Shaping a nanobody against the toxin RelE

How can a binder cover exposed leucines and a tryptophan while also satisfying the charged side chains around them? That is the problem posed by this largely helical site on RelE, a bacterial addiction module toxin. The structures and binding effects described here all come from a structure prediction model, and none was measured in a laboratory.

Target sequence: MRIFKYNKFSQFAKKHHLDDATLCKVVWEMEDGIIHADLGGGVFKQQVARKGQGKSGGYRVIVLYKISKLALFVHGFSKSDEDNISPAQEEKFKDLSRLYLGLSEKWLNKLAANKEFTEVRYDEKEK

Starting nanobody: EVQLVESGGGLVQAGGSLRLSCVASGISFFYKMMAWYRQPPGNERDWVATIIQGITQVADSVKGRFTVSRDNAKNTLYLQMNSLEPEDTATYYCWDVGNFIWGQGTLVTVSS

Modelled complex:
Amino acid sequence: MRIFKYNKFSQFAKKHHLDDATLCKVVWEMEDGIIHADLGGGVFKQQVARKGQGKSGGYRVIVLYKISKLALFVHGFSKSDEDNISPAQEEKFKDLSRLYLGLSEKWLNKLAANKEFTEVRYDEKEK
Amino acid sequence: EVQLVESGGGLVQAGGSLRLSCVASGISFFYKMMAWYRQPPGNERDWVATIIQGITQVADSVKGRFTVSRDNAKNTLYLQMNSLEPEDTATYYCWDVGNFIWGQGTLVTVSS
């Protein structure tokens, strides 16, 4: 399983203190079948709690996801700022999903090396 | 300001070939991830090929028939399409993936 952050999402995560351990928990929930909203085409909207708070006042994240293979975080917003994504944004994420979920491992390594994504590292001890 | 302009579409018989071009202004392709997508009539837009730096990948449905390349001096992306089939009929779009900039599209019609 490989987990990545898109550059714009990395800025969001840094600003809102969404650390890699929190992002990994989102992915492991999805691997366990916990899907909050399936937007179609491998695009998912998942809830994330604010650090030290429950999920009710937290964030929403858009994840391009293929079970047991790839999770790519592409967009984030607070509940108060953006309750739903627009149809134009949804089509945008589906276009990305069609591309990224089809890429080989060689391509994923190349994109990470060129700083198109940042790979989310996780500690097996923290599972 | 970035603009992408596709050309080279047209009517071609099955088994034929076409070369599509995408000319960019306002950006350099050199480090950019660029892609070709196509939208068949009445269907959703779908991925065809990607290129970054010298690494290319094409969709399985066109593997062995389509090749993506670029000419950095002309700031032009190419899609060489060989052994065309009626199922390849679509509007073809060039995409600057990182900036979410699409061209206007060029229509390819493959008749049997």

Residues are numbered sequentially along each chain, without an antibody numbering scheme. Every substitution is in the binder, and each candidate is built on and compared with the reference, the best design so far.

What follows from Y31K + A35L + F100G? In CDR1, Y31 and A35 only graze target E116 and L99 respectively, while F100 in CDR3 rests against target K92 and L96.

Result: The modelled interface deteriorates sharply, and no reliable bound arrangement emerges. Losing the aromatic ring is a plausible cause, but the three substitutions cannot be separated.

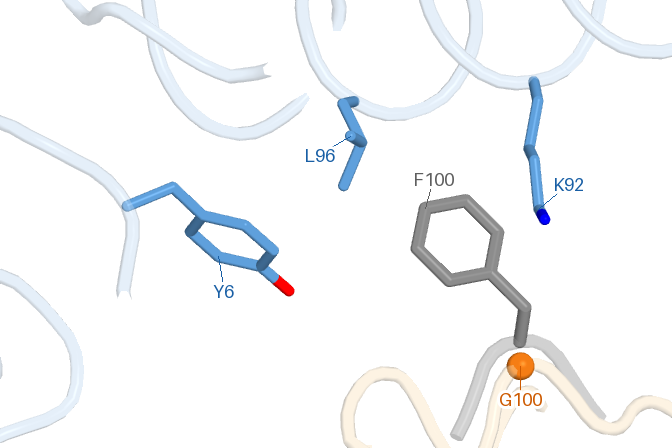
F100G laid onto the earlier pose near target Y6, K92 and L96, with the old side chain gray, the new one orange and target residues blue. Dashes in these pictures mark polar contacts in a single prediction; some don't hold up in repeat predictions, and the text doesn't count them.

I52 in CDR2 lies against target W107. How does the more polar I52Q fare?

Result: The modelled interaction gets stronger, and this candidate becomes the reference. Q52 keeps the contact with W107 and also reaches target K110, although binder M33 and Q53 lose some contacts. A longer side chain with a polar tip probably suits this border between aromatic and charged surface.

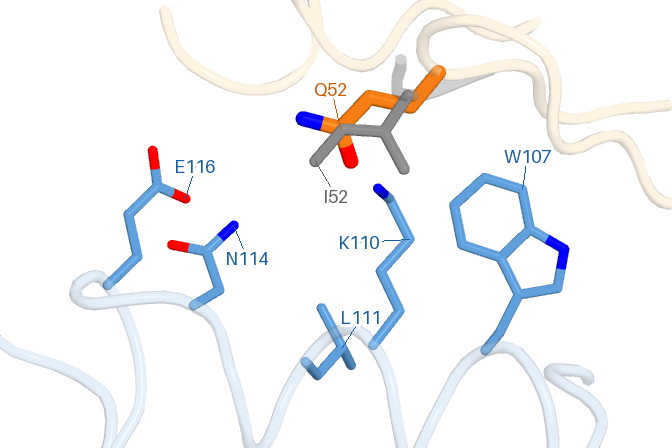
I52Q with target W107, K110, L111, N114 and E116.

F100Y adds a hydroxyl to the ring that meets target K92 and L96. Does it matter?

Result: This candidate outperforms the reference in silico and replaces it. Binder Y100 stays against K92 but no longer against L96. Elsewhere, binder M33 regains target L99, and binder Q52 hydrogen-bonds to target E116. Tyrosine may fit the charged surroundings better while preserving a flat ring.

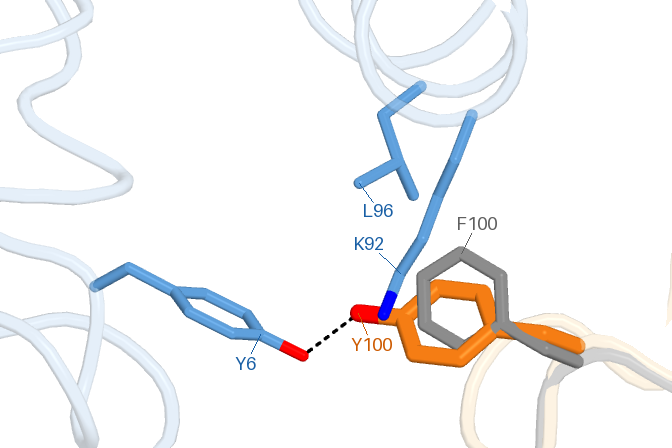
F100Y beside target Y6, K92 and L96.

What does I51L + I55V + Y100R do? I51 brushes target W107, I55 sits against target K106, W107 and K110, and binder Y100 leans on target K92.

Result: The combination is expected to reduce affinity greatly, and the binder cannot be placed with confidence. Arginine beside a lysine may be repelled, though the two CDR2 substitutions could also contribute.

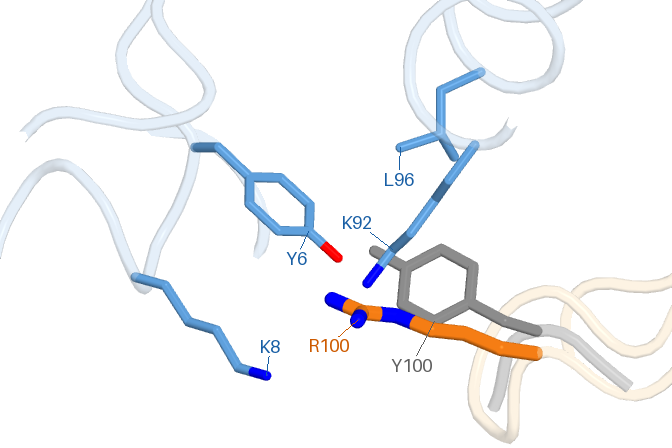
Y100R laid onto the earlier pose, with target Y6, K8, K92 and L96.

T56 in CDR2 makes only glancing contact with target W107. What happens when T56S removes its methyl group?

Result: Predicted binding is essentially unchanged, so the reference stays. Serine is just as marginal a neighbour of W107, suggesting that the methyl contributes little.

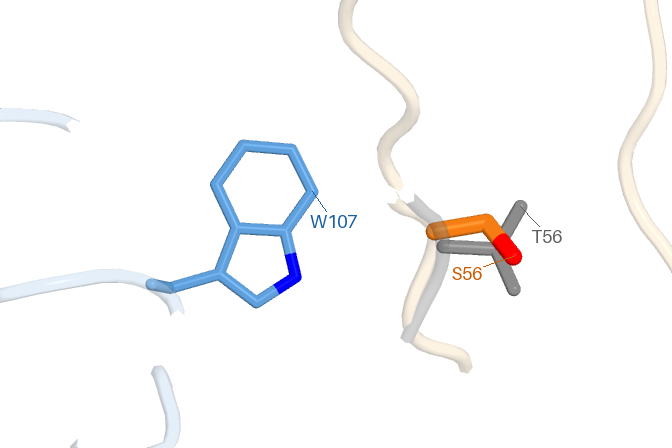
T56S near target W107.

Y100L exchanges the binder's ring against target K92 for a branched aliphatic group. What is the effect?

Result: The modelled interaction gets much weaker, with no dependable pose. Because this substitution comes alone, it suggests that hydrophobicity is insufficient here and that a flat aromatic face matters.

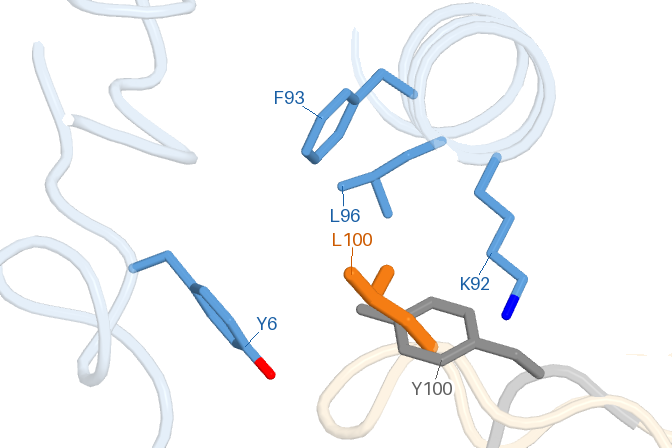
Y100L with target Y6, K92, F93 and L96.

Q53 in CDR2 hydrogen-bonds to target K110. How does Q53V, which has no side-chain amide, compare?

Result: It performs about equally in silico and is not carried forward. V53 bonds to K110 through its backbone, which may make up for the missing amide.

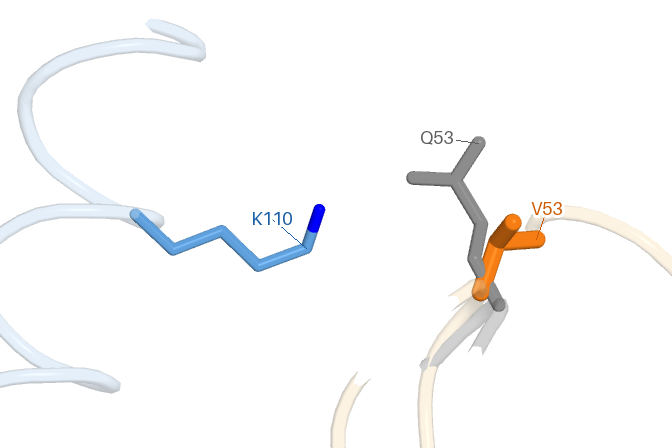
Q53V beside target K110.

What comes of Q53D + I55L + G98R? Q53 bonds to target K110, I55 covers target K106, W107 and K110, and G98 in CDR3 has no lasting contact with the target.

Result: The modelled interface improves, and all three substitutions enter the reference. D53 forms a salt bridge with K110, L55 keeps the same neighbours, and binder R98 lies against target E116 and forms a salt bridge with it. Complementary charges probably explain the gain, though no substitution can be credited individually.

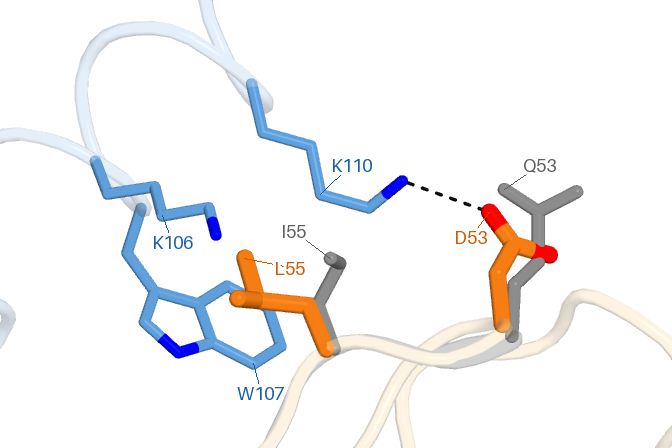
I55L and Q53D with target K106, W107 and K110.

G54 in CDR2 makes no consistent contact with the target. What does an acid here, G54D, bring?

Result: The modelled interaction stays about as strong, and the reference keeps glycine. D54 also finds no steady partner, which is probably why its charge makes little difference.

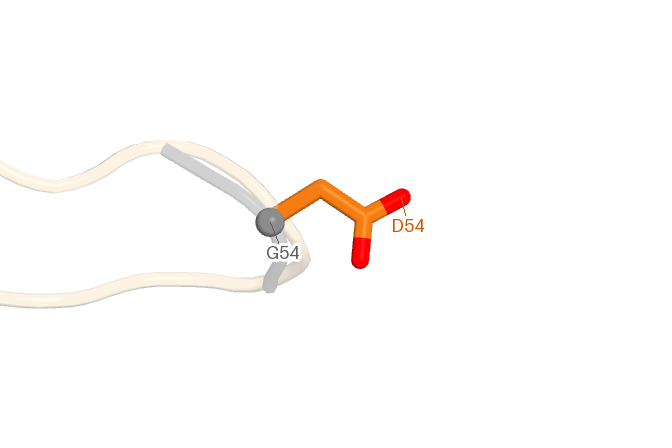
G54D, with no target residue close enough to be drawn.

M33 in CDR1 nestles among target L99, Y100, W107 and L111. How does M33L perform?

Result: Expected affinity hardly moves, and methionine is retained. L33 keeps only the contact with W107, so the contacts alone do not explain the tolerance.

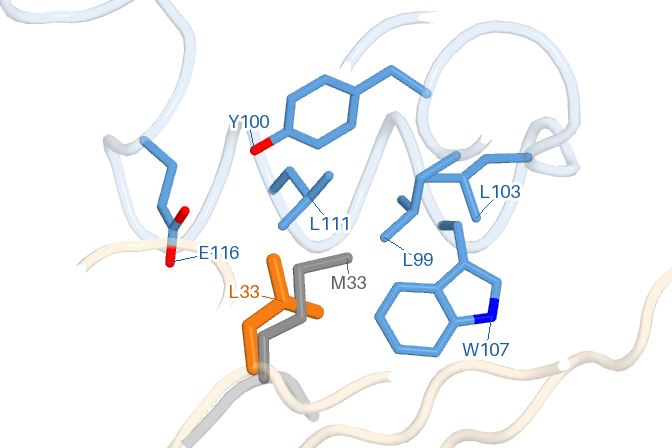
M33L amid target L99, Y100, L103, W107, L111 and E116.

T50 in CDR2 presses against target W107. What follows from trimming it with T50S?

Result: The candidate underperforms in silico. S50 still meets W107, but despite some new contacts elsewhere, binder Y37, W47 and R98 lose their packing against target L99, G102 and E116 respectively. Threonine's methyl may help seat the surrounding interface.

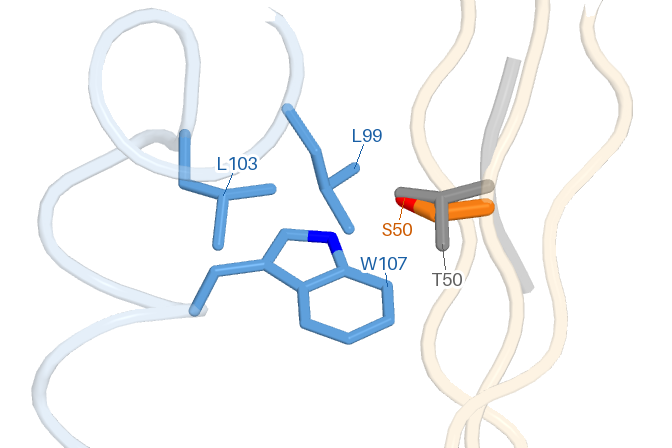
T50S with target L99, L103 and W107.

How does T50N + L55F + R98T fare? T50 touches target W107, L55 spans target K106, W107 and K110, and binder R98 pairs with target E116.

Result: The modelled interaction gets weaker. N50 touches target L99 and W107, and F55 keeps the leucine's partners, but T98 loses the salt bridge. Binder Y37 and W95 also lose packing against L99, as W47 does against target G102. Either the missing charge pair or the altered seating could be responsible.

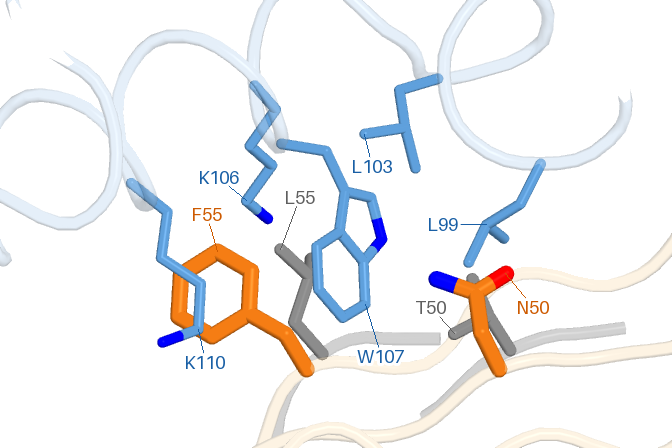
L55F and T50N with target L99, L103, K106, W107 and K110.

T56D places a charge where threonine skims target W107. Does the prediction shift?

Result: The modelled interface is neither clearly better nor worse, and the reference stands. D56 remains at the fringe of W107, so this position seems to have little say in binding.

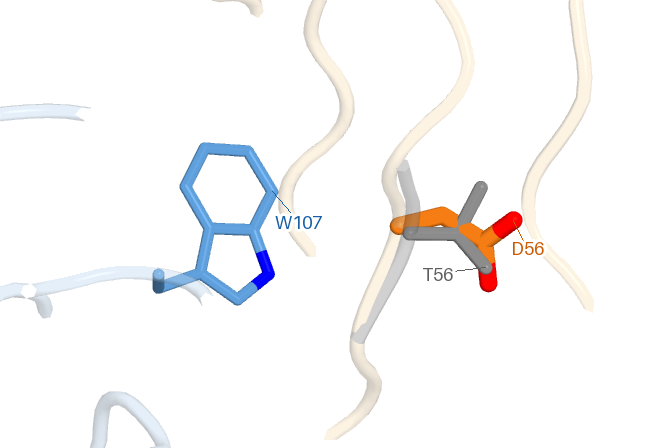
T56D near target W107.

What is the effect of Q57M + W95N + Y100D? Q57 in CDR2 hydrogen-bonds to the backbone of target G102 and S104 and lies against target L103 and W107. W95 in CDR3 covers target D95, L96 and L99. Binder Y100 now touches target K92 and D95 and hydrogen-bonds to the latter.

Result: A large loss of affinity is predicted, and no trustworthy pose remains. The candidate removes two aromatic rings and the amide that bonds to the target backbone, and it puts an acid near D95. Any of these could contribute.

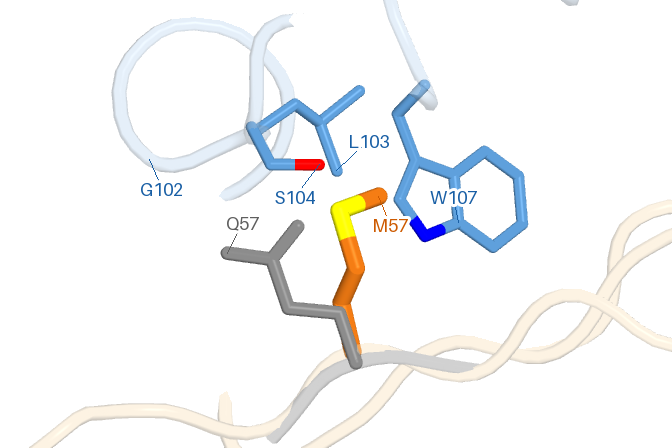
Q57M laid onto the earlier pose, with target G102, L103, S104 and W107.

T50M lengthens the side chain that meets target W107. How does it compare with threonine?

Result: The modelled interface deteriorates. M50 reaches target L99 and L103 as well as W107, and new hydrogen bonds appear elsewhere, but binder Y37 loses its hold on L99 and binder W47 leaves target G102. Similar losses accompany serine and asparagine, suggesting that threonine's size and branching let the neighbouring framework settle best.

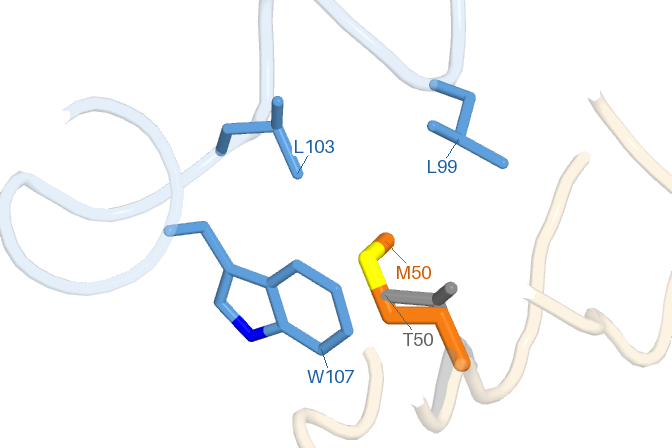
T50M with target L99, L103 and W107.

What happens with Q57L? The glutamine it replaces bonds to the backbone of target G102 and S104 while resting on target L103 and W107.

Result: This candidate underperforms by a wide margin in silico. L57 still touches L103 and W107, but its side chain cannot make hydrogen bonds. Leaving the target loop's backbone without that partner is the likely cost.

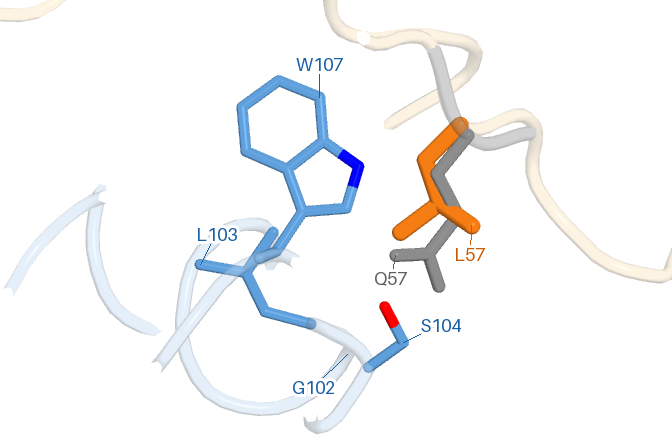
Q57L with target G102, L103, S104 and W107.

The best design overall carries I52Q + Q53D + I55L + G98R + F100Y. It far outperforms the starting nanobody in silico, and its interface is predicted with confidence.

Final sequence: EVQLVESGGGLVQAGGSLRLSCVASGISFFYKMMAWYRQPPGNERDWVATIQDGLTQVADSVKGRFTVSRDNAKNTLYLQMNSLEPEDTATYYCWDVRNYIWGQGTLVTVSS

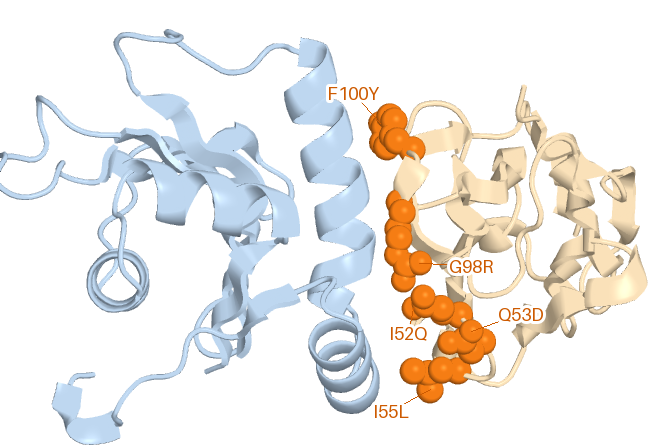
The whole final complex, with the target pale blue, the binder pale orange and the side chains that differ from the start as orange spheres.

What does this target want from a binder? The predictions favor a hydrophobic centre with matched polar groups around it. Binder M33, Y37, W47, W95 and V97 gather around target L99, while framework E44 and R45 form salt bridges with target R98 and D95. Of these binder positions, only 33 is varied alone, and it accepts leucine.

The clearest predicted preferences on the binder are an aromatic ring at 100, preferably tyrosine, against target K92; glutamine at 57 for the target loop's backbone; and threonine at 50 and glutamine at 52 beside target W107. Aspartate at 53 facing target K110, leucine at 55 and arginine at 98 facing target E116 are favored as a group. Positions 54 and 56 appear indifferent to the substitutions tried.

The predictions argue against removing the ring at binder position 100, trading the amide at 57 for a hydrocarbon, or shrinking or lengthening the threonine at 50, even when the replacement touches more of the target.